The starting design is a 64-residue helical minibinder, and its target is a YdhG-like domain-containing protein.

Starting design: MTRMEREVAEFMELLATFVDDFPPDVQRELRRLGAEVLRLHRAGDDAGVRATMREVLRVVGEDQ

Target: MKKDQDKGTVKNVDEYLKALPQDVRATLENLRNIIKTTAPLAEEVISYQIPTYRYHGALVHFMAHKNYCSFFVVNKSILETFKDELKDYESTGTTIHFTVKNPLPRDLVEKIVKERIRQNELNMAHN

Folding the sequences together gives this model.
Amino acid sequence: MKKDQDKGTVKNVDEYLKALPQDVRATLENLRNIIKTTAPLAEEVISYQIPTYRYHGALVHFMAHKNYCSFFVVNKSILETFKDELKDYESTGTTIHFTVKNPLPRDLVEKIVKERIRQNELNMAHN
Amino acid sequence: MTRMEREVAEFMELLATFVDDFPPDVQRELRRLGAEVLRLHRAGDDAGVRATMREVLRVVGEDQ
């Protein structure tokens, strides 16, 4: 057993993903790649042990749980905008749940991230 | 705003964002620790704040 290091103190998204079971890791690596490709200007960090993307404020997050994964879309309007495309996924608050066996499609993630970028840019313009 | 005030504000915002996504027993612990962060911050106990934030990190990481 690792003592003070353990799974709760990763320093970056690479380390976070390495700590996951291989199938979960592969699923979240794919999600990560879509986010990074769609939002190349976003800062990727670990914030309070959660993979975090920032672009003019919070953009999106993702997280692994023992039996599912979460994609945090931050702005609840995203869930309404993409309601039809999300019909096969559970959602709560600003979070979309998915699994290794039912991952989020690339085009849906791209649309969500693009809309989040647009929303953050509009909010920046009003500041 | 001081650095500690900014760190506590960011911490509380993130906690509120994701706490409902955890199992009920973990949610209770995370909410307890969040309340403790605020109490210690109001008391000016910066060392206590940092220690409690580290405990939250451990709890979140262990659930993942």

The binder rests on the target with its first and third helices. Binder residues Phe11, Leu14 and Leu57 gather around the target's loop residue Tyr48, while binder Phe18 lies against Ile50 and Phe72 on the target's strands. Binder Asp21 hydrogen-bonds to target His65, Ser70 and His97, and the binder's terminal Gln64 to target Tyr16 and the backbone of Gln49. Every structure and effect on binding described here is a computed prediction, with nothing measured.

## Variant 1: positions 18 and 57

Problem: What happens with Phe18 to Ile in the binder's first helix and Leu57 to Ala in its third?

Solution: The pair is computed to be strongly favorable and becomes the current lead. Ile18 still meets target Ile50 and Phe72, while Ala57 keeps target Tyr48 and releases Gln49. Binder Leu14 gains target His61 and binder Thr17 gains target Phe72 and Val74, although some contacts with target His65 and Tyr68 go. Smaller side chains may let the first helix settle closer, but this variant cannot divide the credit.

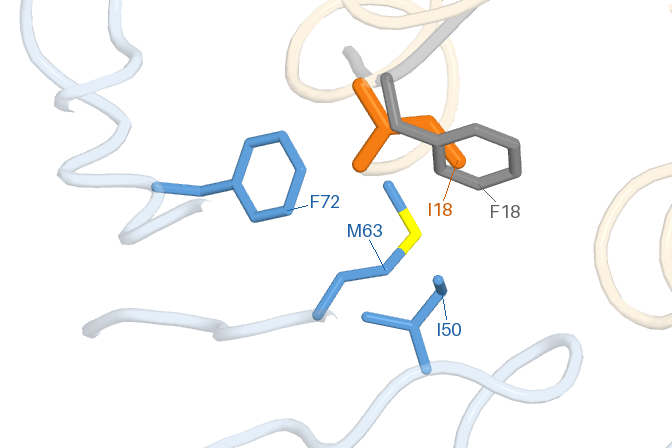
Phe18 to Ile, with the old side chain gray, the new one orange, and target Ile50, Met63 and Phe72 blue. Dashes in these pictures mark polar contacts in a single prediction; some don't hold up in repeat predictions, and the text doesn't count them.

## Variant 2: positions 11 and 56

Problem: How does the binder fare with Phe11 to Met in the first helix and Val56 to Met in the third?

Solution: The computed effect is neutral, so the current lead stays. Met11 takes over the phenylalanine's contact with target Tyr48, and Met56 presses on that tyrosine where valine only grazed it. Binder Thr17 adds a backbone hydrogen bond with target Thr94. Flexible hydrophobic chains seem acceptable around the tyrosine, without evident advantage.

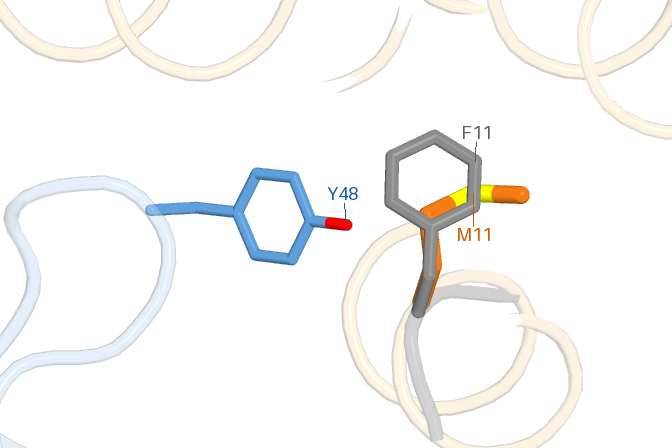
Phe11 to Met beside target Tyr48.

## Variant 3: position 60

Problem: What does Val60 to Phe do in the third helix?

Solution: This substitution is computed to be strongly unfavorable and is dropped. Valine sits against target Ile50, and phenylalanine reaches both Ile50 and Tyr48. The ring may be too bulky for this space, so touching more of the target need not mean fitting it better.

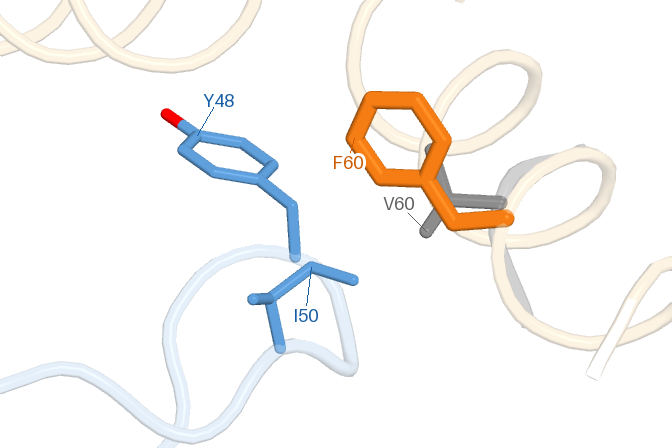
Val60 to Phe with target Tyr48 and Ile50.

## Variant 4: positions 22 and 61

Problem: What follows from Phe22 to Leu, in the loop after the first helix, with Gly61 to Ala in the third helix?

Solution: Together they are computed to be unfavorable, and neither is kept. Phe22 leans on target Met63, which leucine only brushes, and binder Asp21 loses its packing against target His65. Ala61 meets target Gln49 more fully than glycine did, apparently without making up for the looser loop.

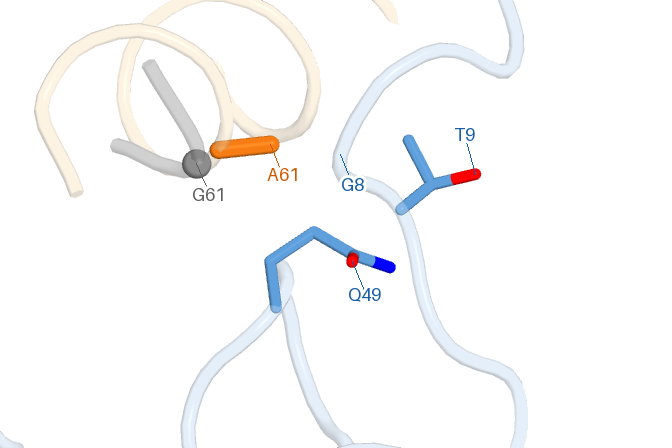
Gly61 to Ala near target Gly8, Thr9 and Gln49.

## Variant 5: position 63

Problem: How does Asp63 to Asn, at the end of the third helix, affect the design?

Solution: The change is computed to be favorable, and Asn63 joins Ile18 and Ala57 in the current lead. Both side chains only skim target His65, so the contacts do not explain the gain. Removing a negative charge from a helix's C-terminal end, where it opposes the helix dipole, is one possible reason.

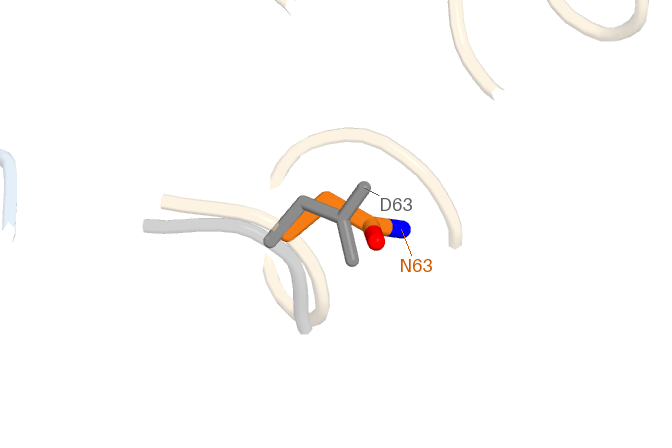
Asp63 to Asn, with no target residue near enough to draw.

## Variant 6: position 21

Problem: What is the effect of Asp21 to Tyr at the end of the first helix?

Solution: It is computed to be highly unfavorable, and Asp21 stays. Aspartate hydrogen-bonds to target His65, Ser70 and His97. Tyrosine keeps the bonds to the latter two and covers more surface, but loses those to His65, while binder Thr17 leaves target Val74. A compact carboxylate probably suits this cluster of polar side chains better than a large ring.

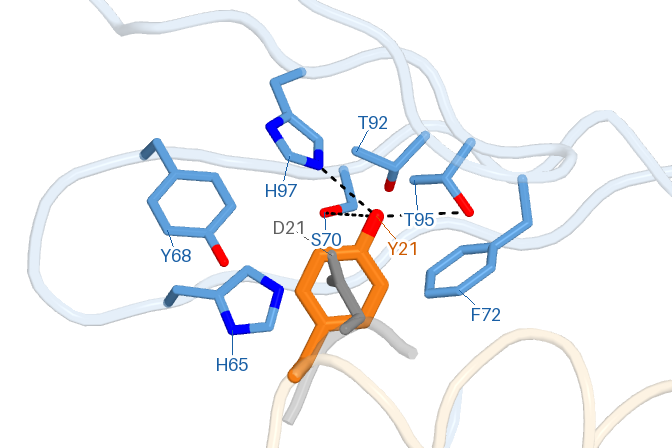
Asp21 to Tyr among target His65, Tyr68, Ser70, Phe72 and His97.

## Variant 7: positions 22 and 64

Problem: What comes of Phe22 to Arg in the loop and Gln64 to Met at the binder's C-terminus?

Solution: The combination is computed to be strongly unfavorable and is set aside. Arg22 trades packing against target Met63 for a hydrogen bond to His65. Met64 rests on target Ala64, giving up glutamine's hydrogen bonds and its contact with target Met63. Binder Asp21 also leaves that methionine, so lost packing and lost hydrogen bonds may both contribute.

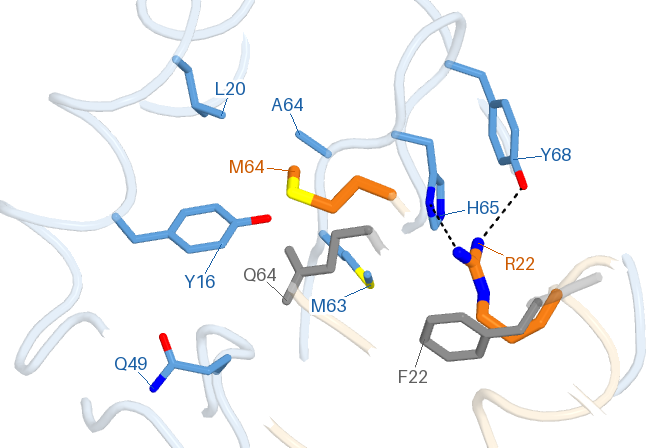
Gln64 to Met and Phe22 to Arg with target Tyr16, Gln49, Met63, Ala64 and His65.

## Variant 8: positions 21 and 64

Problem: How does Asp21 to Tyr behave alongside Gln64 to Val?

Solution: This variant is computed to be very unfavorable, leaving the current lead in place. The binder cannot be positioned reliably, so its new contacts are unknown. Both replaced residues hydrogen-bond to the target in the current lead, and changing them together plausibly removes much of what fixes the binder's orientation.

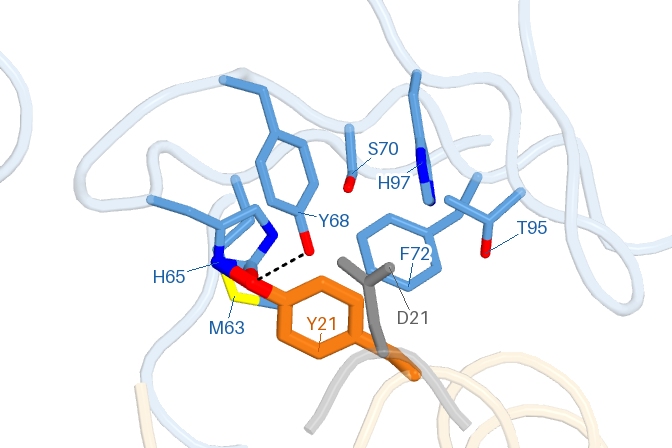
Asp21 to Tyr with target Met63, His65, Ser70, Phe72 and His97.

## Variant 9: position 57

Problem: What happens when Ala57 to Leu restores the starting residue in the third helix?

Solution: The reversal is computed to be strongly unfavorable, so Ala57 remains. Leucine touches target Gln49 as well as Tyr48, and binder Asp21 loses contact with target Met63. Its branched bulk may shift how the binder sits. This isolates position 57 and suggests that alanine contributed to the gain in the first variant.

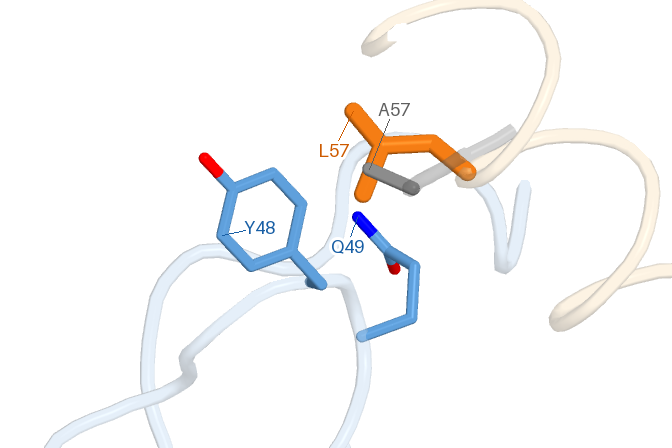
Ala57 to Leu beside target Tyr48 and Gln49.

## Variant 10: positions 24 and 49

Problem: What do Pro24 to Glu in the binder's second helix and Val49 to Thr in its third change?

Solution: They are computed to be neutral and are not carried forward. Neither position has a lasting contact with the target before or after, which probably explains why the added polarity matters so little.

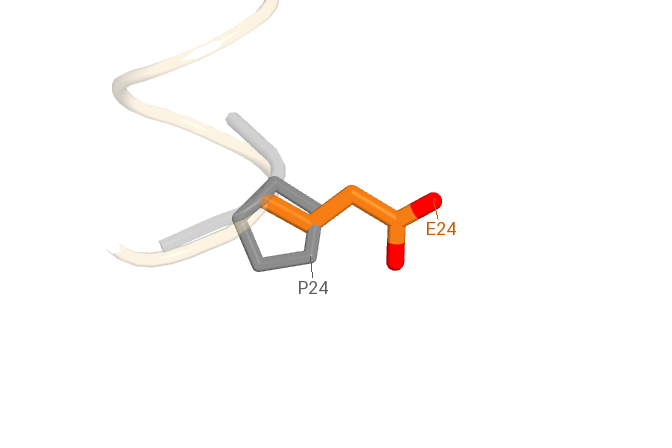
Pro24 to Glu, with no target residue close enough to show.

## Variant 11: position 17

Problem: How does the design respond to Thr17 to Ile in the first helix?

Solution: The response is computed to be neither favorable nor unfavorable, and Thr17 stays. Isoleucine keeps target Phe72 and Val74 and adds His61, while binder Glu13 forms a salt bridge with target Arg54. This largely hydrophobic patch appears to accept either beta-branched side chain.

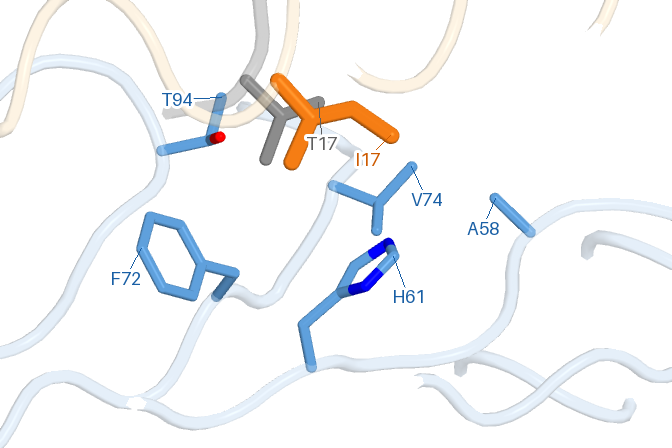
Thr17 to Ile among target His61, Phe72 and Val74.

## Variant 12: positions 11 and 57

Problem: What results from Phe11 to Met in the first helix with Ala57 to Gln in the third?

Solution: The pair is computed to be about even with the current lead, which is retained. Both new residues contact target Tyr48, and Gln57 also reaches target Gln49. Binder Val56 gains that tyrosine as binder Leu14 loses target Ser47. Reaching Gln49 is therefore unlikely to explain leucine's penalty alone. Glutamine's flexibility or polarity may help, though Met11 could be compensating.

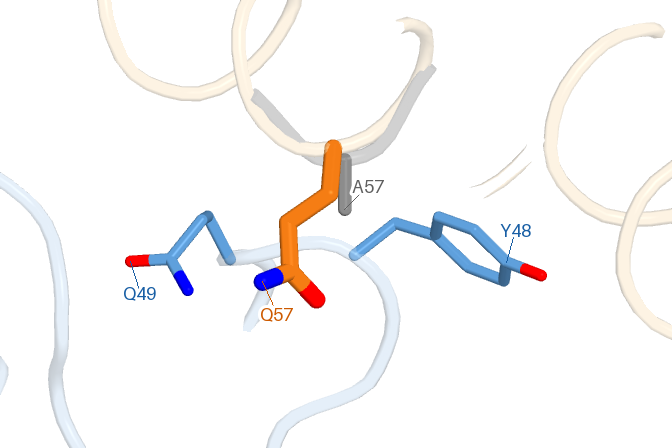
Ala57 to Gln next to target Tyr48 and Gln49.

## Variant 13: positions 10 and 64

Problem: Where do Glu10 to Asp in the first helix and Gln64 to Met at the terminus leave the design?

Solution: The result is computed to be unfavorable, and both are dropped. Asp10 preserves the salt bridge with target Arg54 but loses the longer glutamate's packing against it. Met64 lies against target Tyr16, Gln49, Ile50 and Met63 without glutamine's hydrogen bonds. Either loss could be responsible.

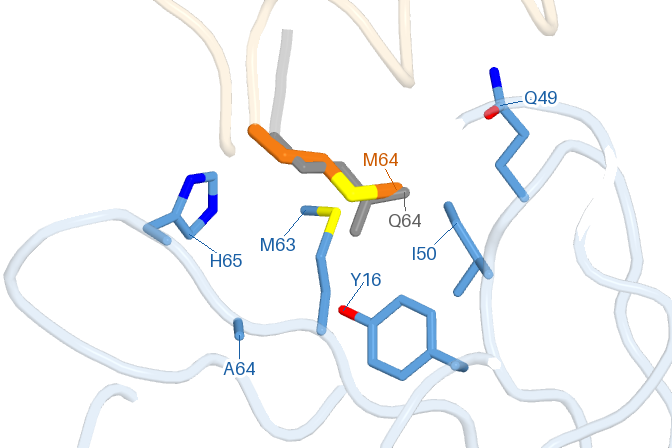
Gln64 to Met with target Tyr16, Gln49, Ile50 and Met63.

## Variant 14: position 64

Problem: What does Gln64 to Leu do on its own?

Solution: Leucine is computed to be strongly unfavorable, so Gln64 stays. Contact with target Met63 survives, but the packing against target Tyr16 disappears, as do the hydrogen bonds to it and to the Gln49 backbone. Since the two side chains are similar in size, glutamine's amide is probably what this site needs.

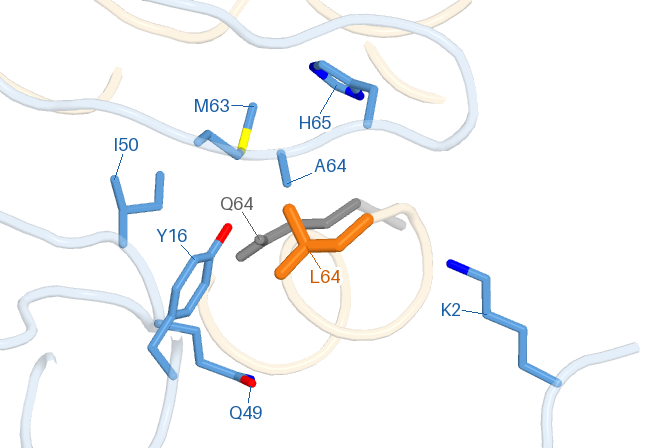
Gln64 to Leu near target Tyr16, Gln49 and Met63.

## Variant 15: position 13

Problem: What is the outcome of Glu13 to Asp in the first helix?

Solution: Its computed effect is neutral, and the current lead is unchanged. Glutamate only grazes target Ala58 and Val74, and the shorter aspartate makes no consistent contact. There seems to be little to lose at this edge of the interface.

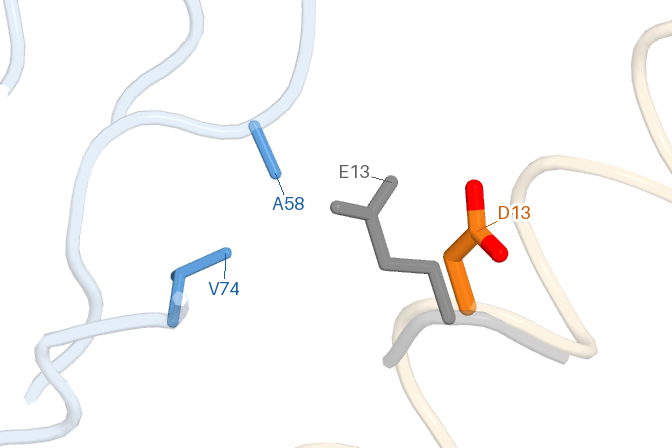
Glu13 to Asp with target Ala58 and Val74.

## Variant 16: positions 18 and 64

Problem: How do Ile18 to Val in the first helix and Gln64 to Tyr at the terminus fare together?

Solution: They are computed to be highly unfavorable and are not adopted. Val18 still meets target Ile50 and Phe72, whereas Tyr64 loses glutamine's contacts and merely brushes target His65 and Lys66. That points toward position 64, although a cost from the smaller valine cannot be excluded.

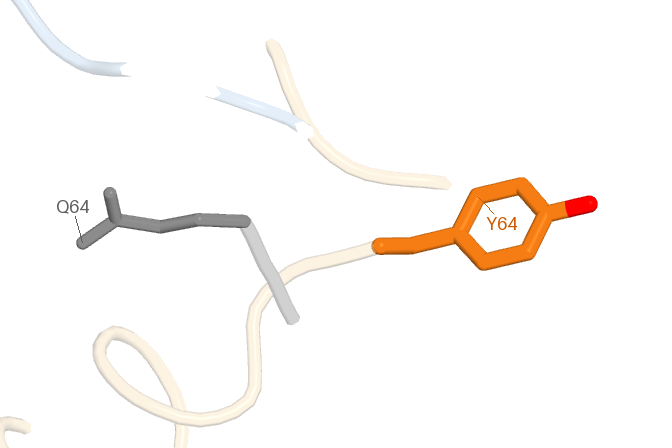
Gln64 to Tyr, with the old binder laid onto the new pose and no target residue near enough to draw.

## Variant 17: positions 53 and 60

Problem: What happens with Met53 to Phe and Val60 to Ala, both in the third helix?

Solution: This pairing is computed to be unfavorable, and the current lead holds. Phe53 keeps methionine's contact with target Tyr48, which binder Val56 now joins. Ala60 loses target Ile50 and only skims Tyr48. A gap beside that isoleucine is a plausible cause, but the two substitutions are not tested separately.

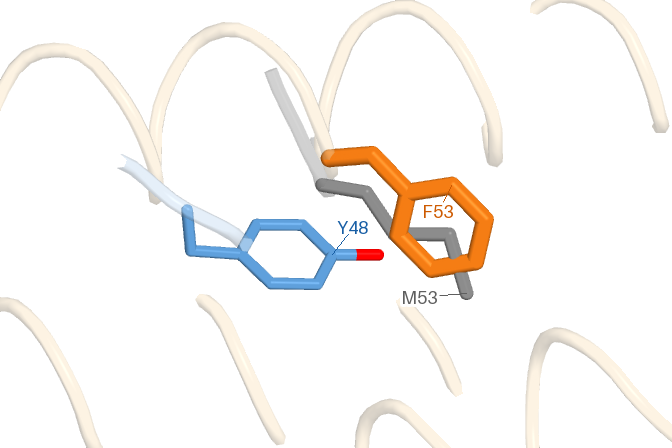
Met53 to Phe beside target Tyr48.

## The overall best and what the target wants

The best design is variant 5, which carries Phe18 to Ile, Leu57 to Ala and Asp63 to Asn. It is computed to be far more favorable than the start, and its interface is predicted with confidence.

Final design: MTRMEREVAEFMELLATIVDDFPPDVQRELRRLGAEVLRLHRAGDDAGVRATMREVARVVGENQ

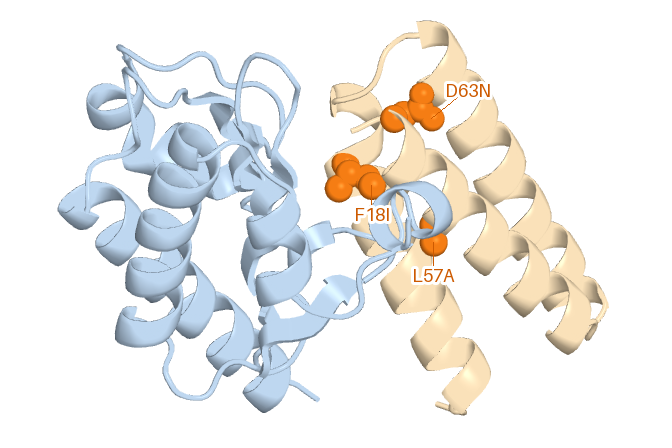
The whole final complex, with the target pale blue, the binder pale orange and the side chains that differ from the start as orange spheres.

The predictions favor a hydrophobic binder face with polar anchors. Binder Asp21 supplies a short acidic side chain for target His65, Ser70 and His97, and binder Gln64 an amide for target Tyr16 and the Gln49 backbone. Every variant that replaces either is computed to be unfavorable. Binder Glu10 adds a salt bridge with target Arg54, and binder Phe22 covers target Met63, though both are varied only alongside other substitutions.

On the hydrophobic face, fit appears to count for more than size. Binder Phe11, Leu14, Met53 and Ala57 surround target Tyr48, with methionine tolerated at 11 and alanine much preferred to leucine at 57. The beta-branched Thr17, Ile18 and Val60 of the binder cover the target's Ile50, Phe72 and Val74. The predictions argue against leucine at 57, phenylalanine and possibly alanine at 60, and trading either polar anchor for a hydrophobic or aromatic side chain, even one that touches more of the target.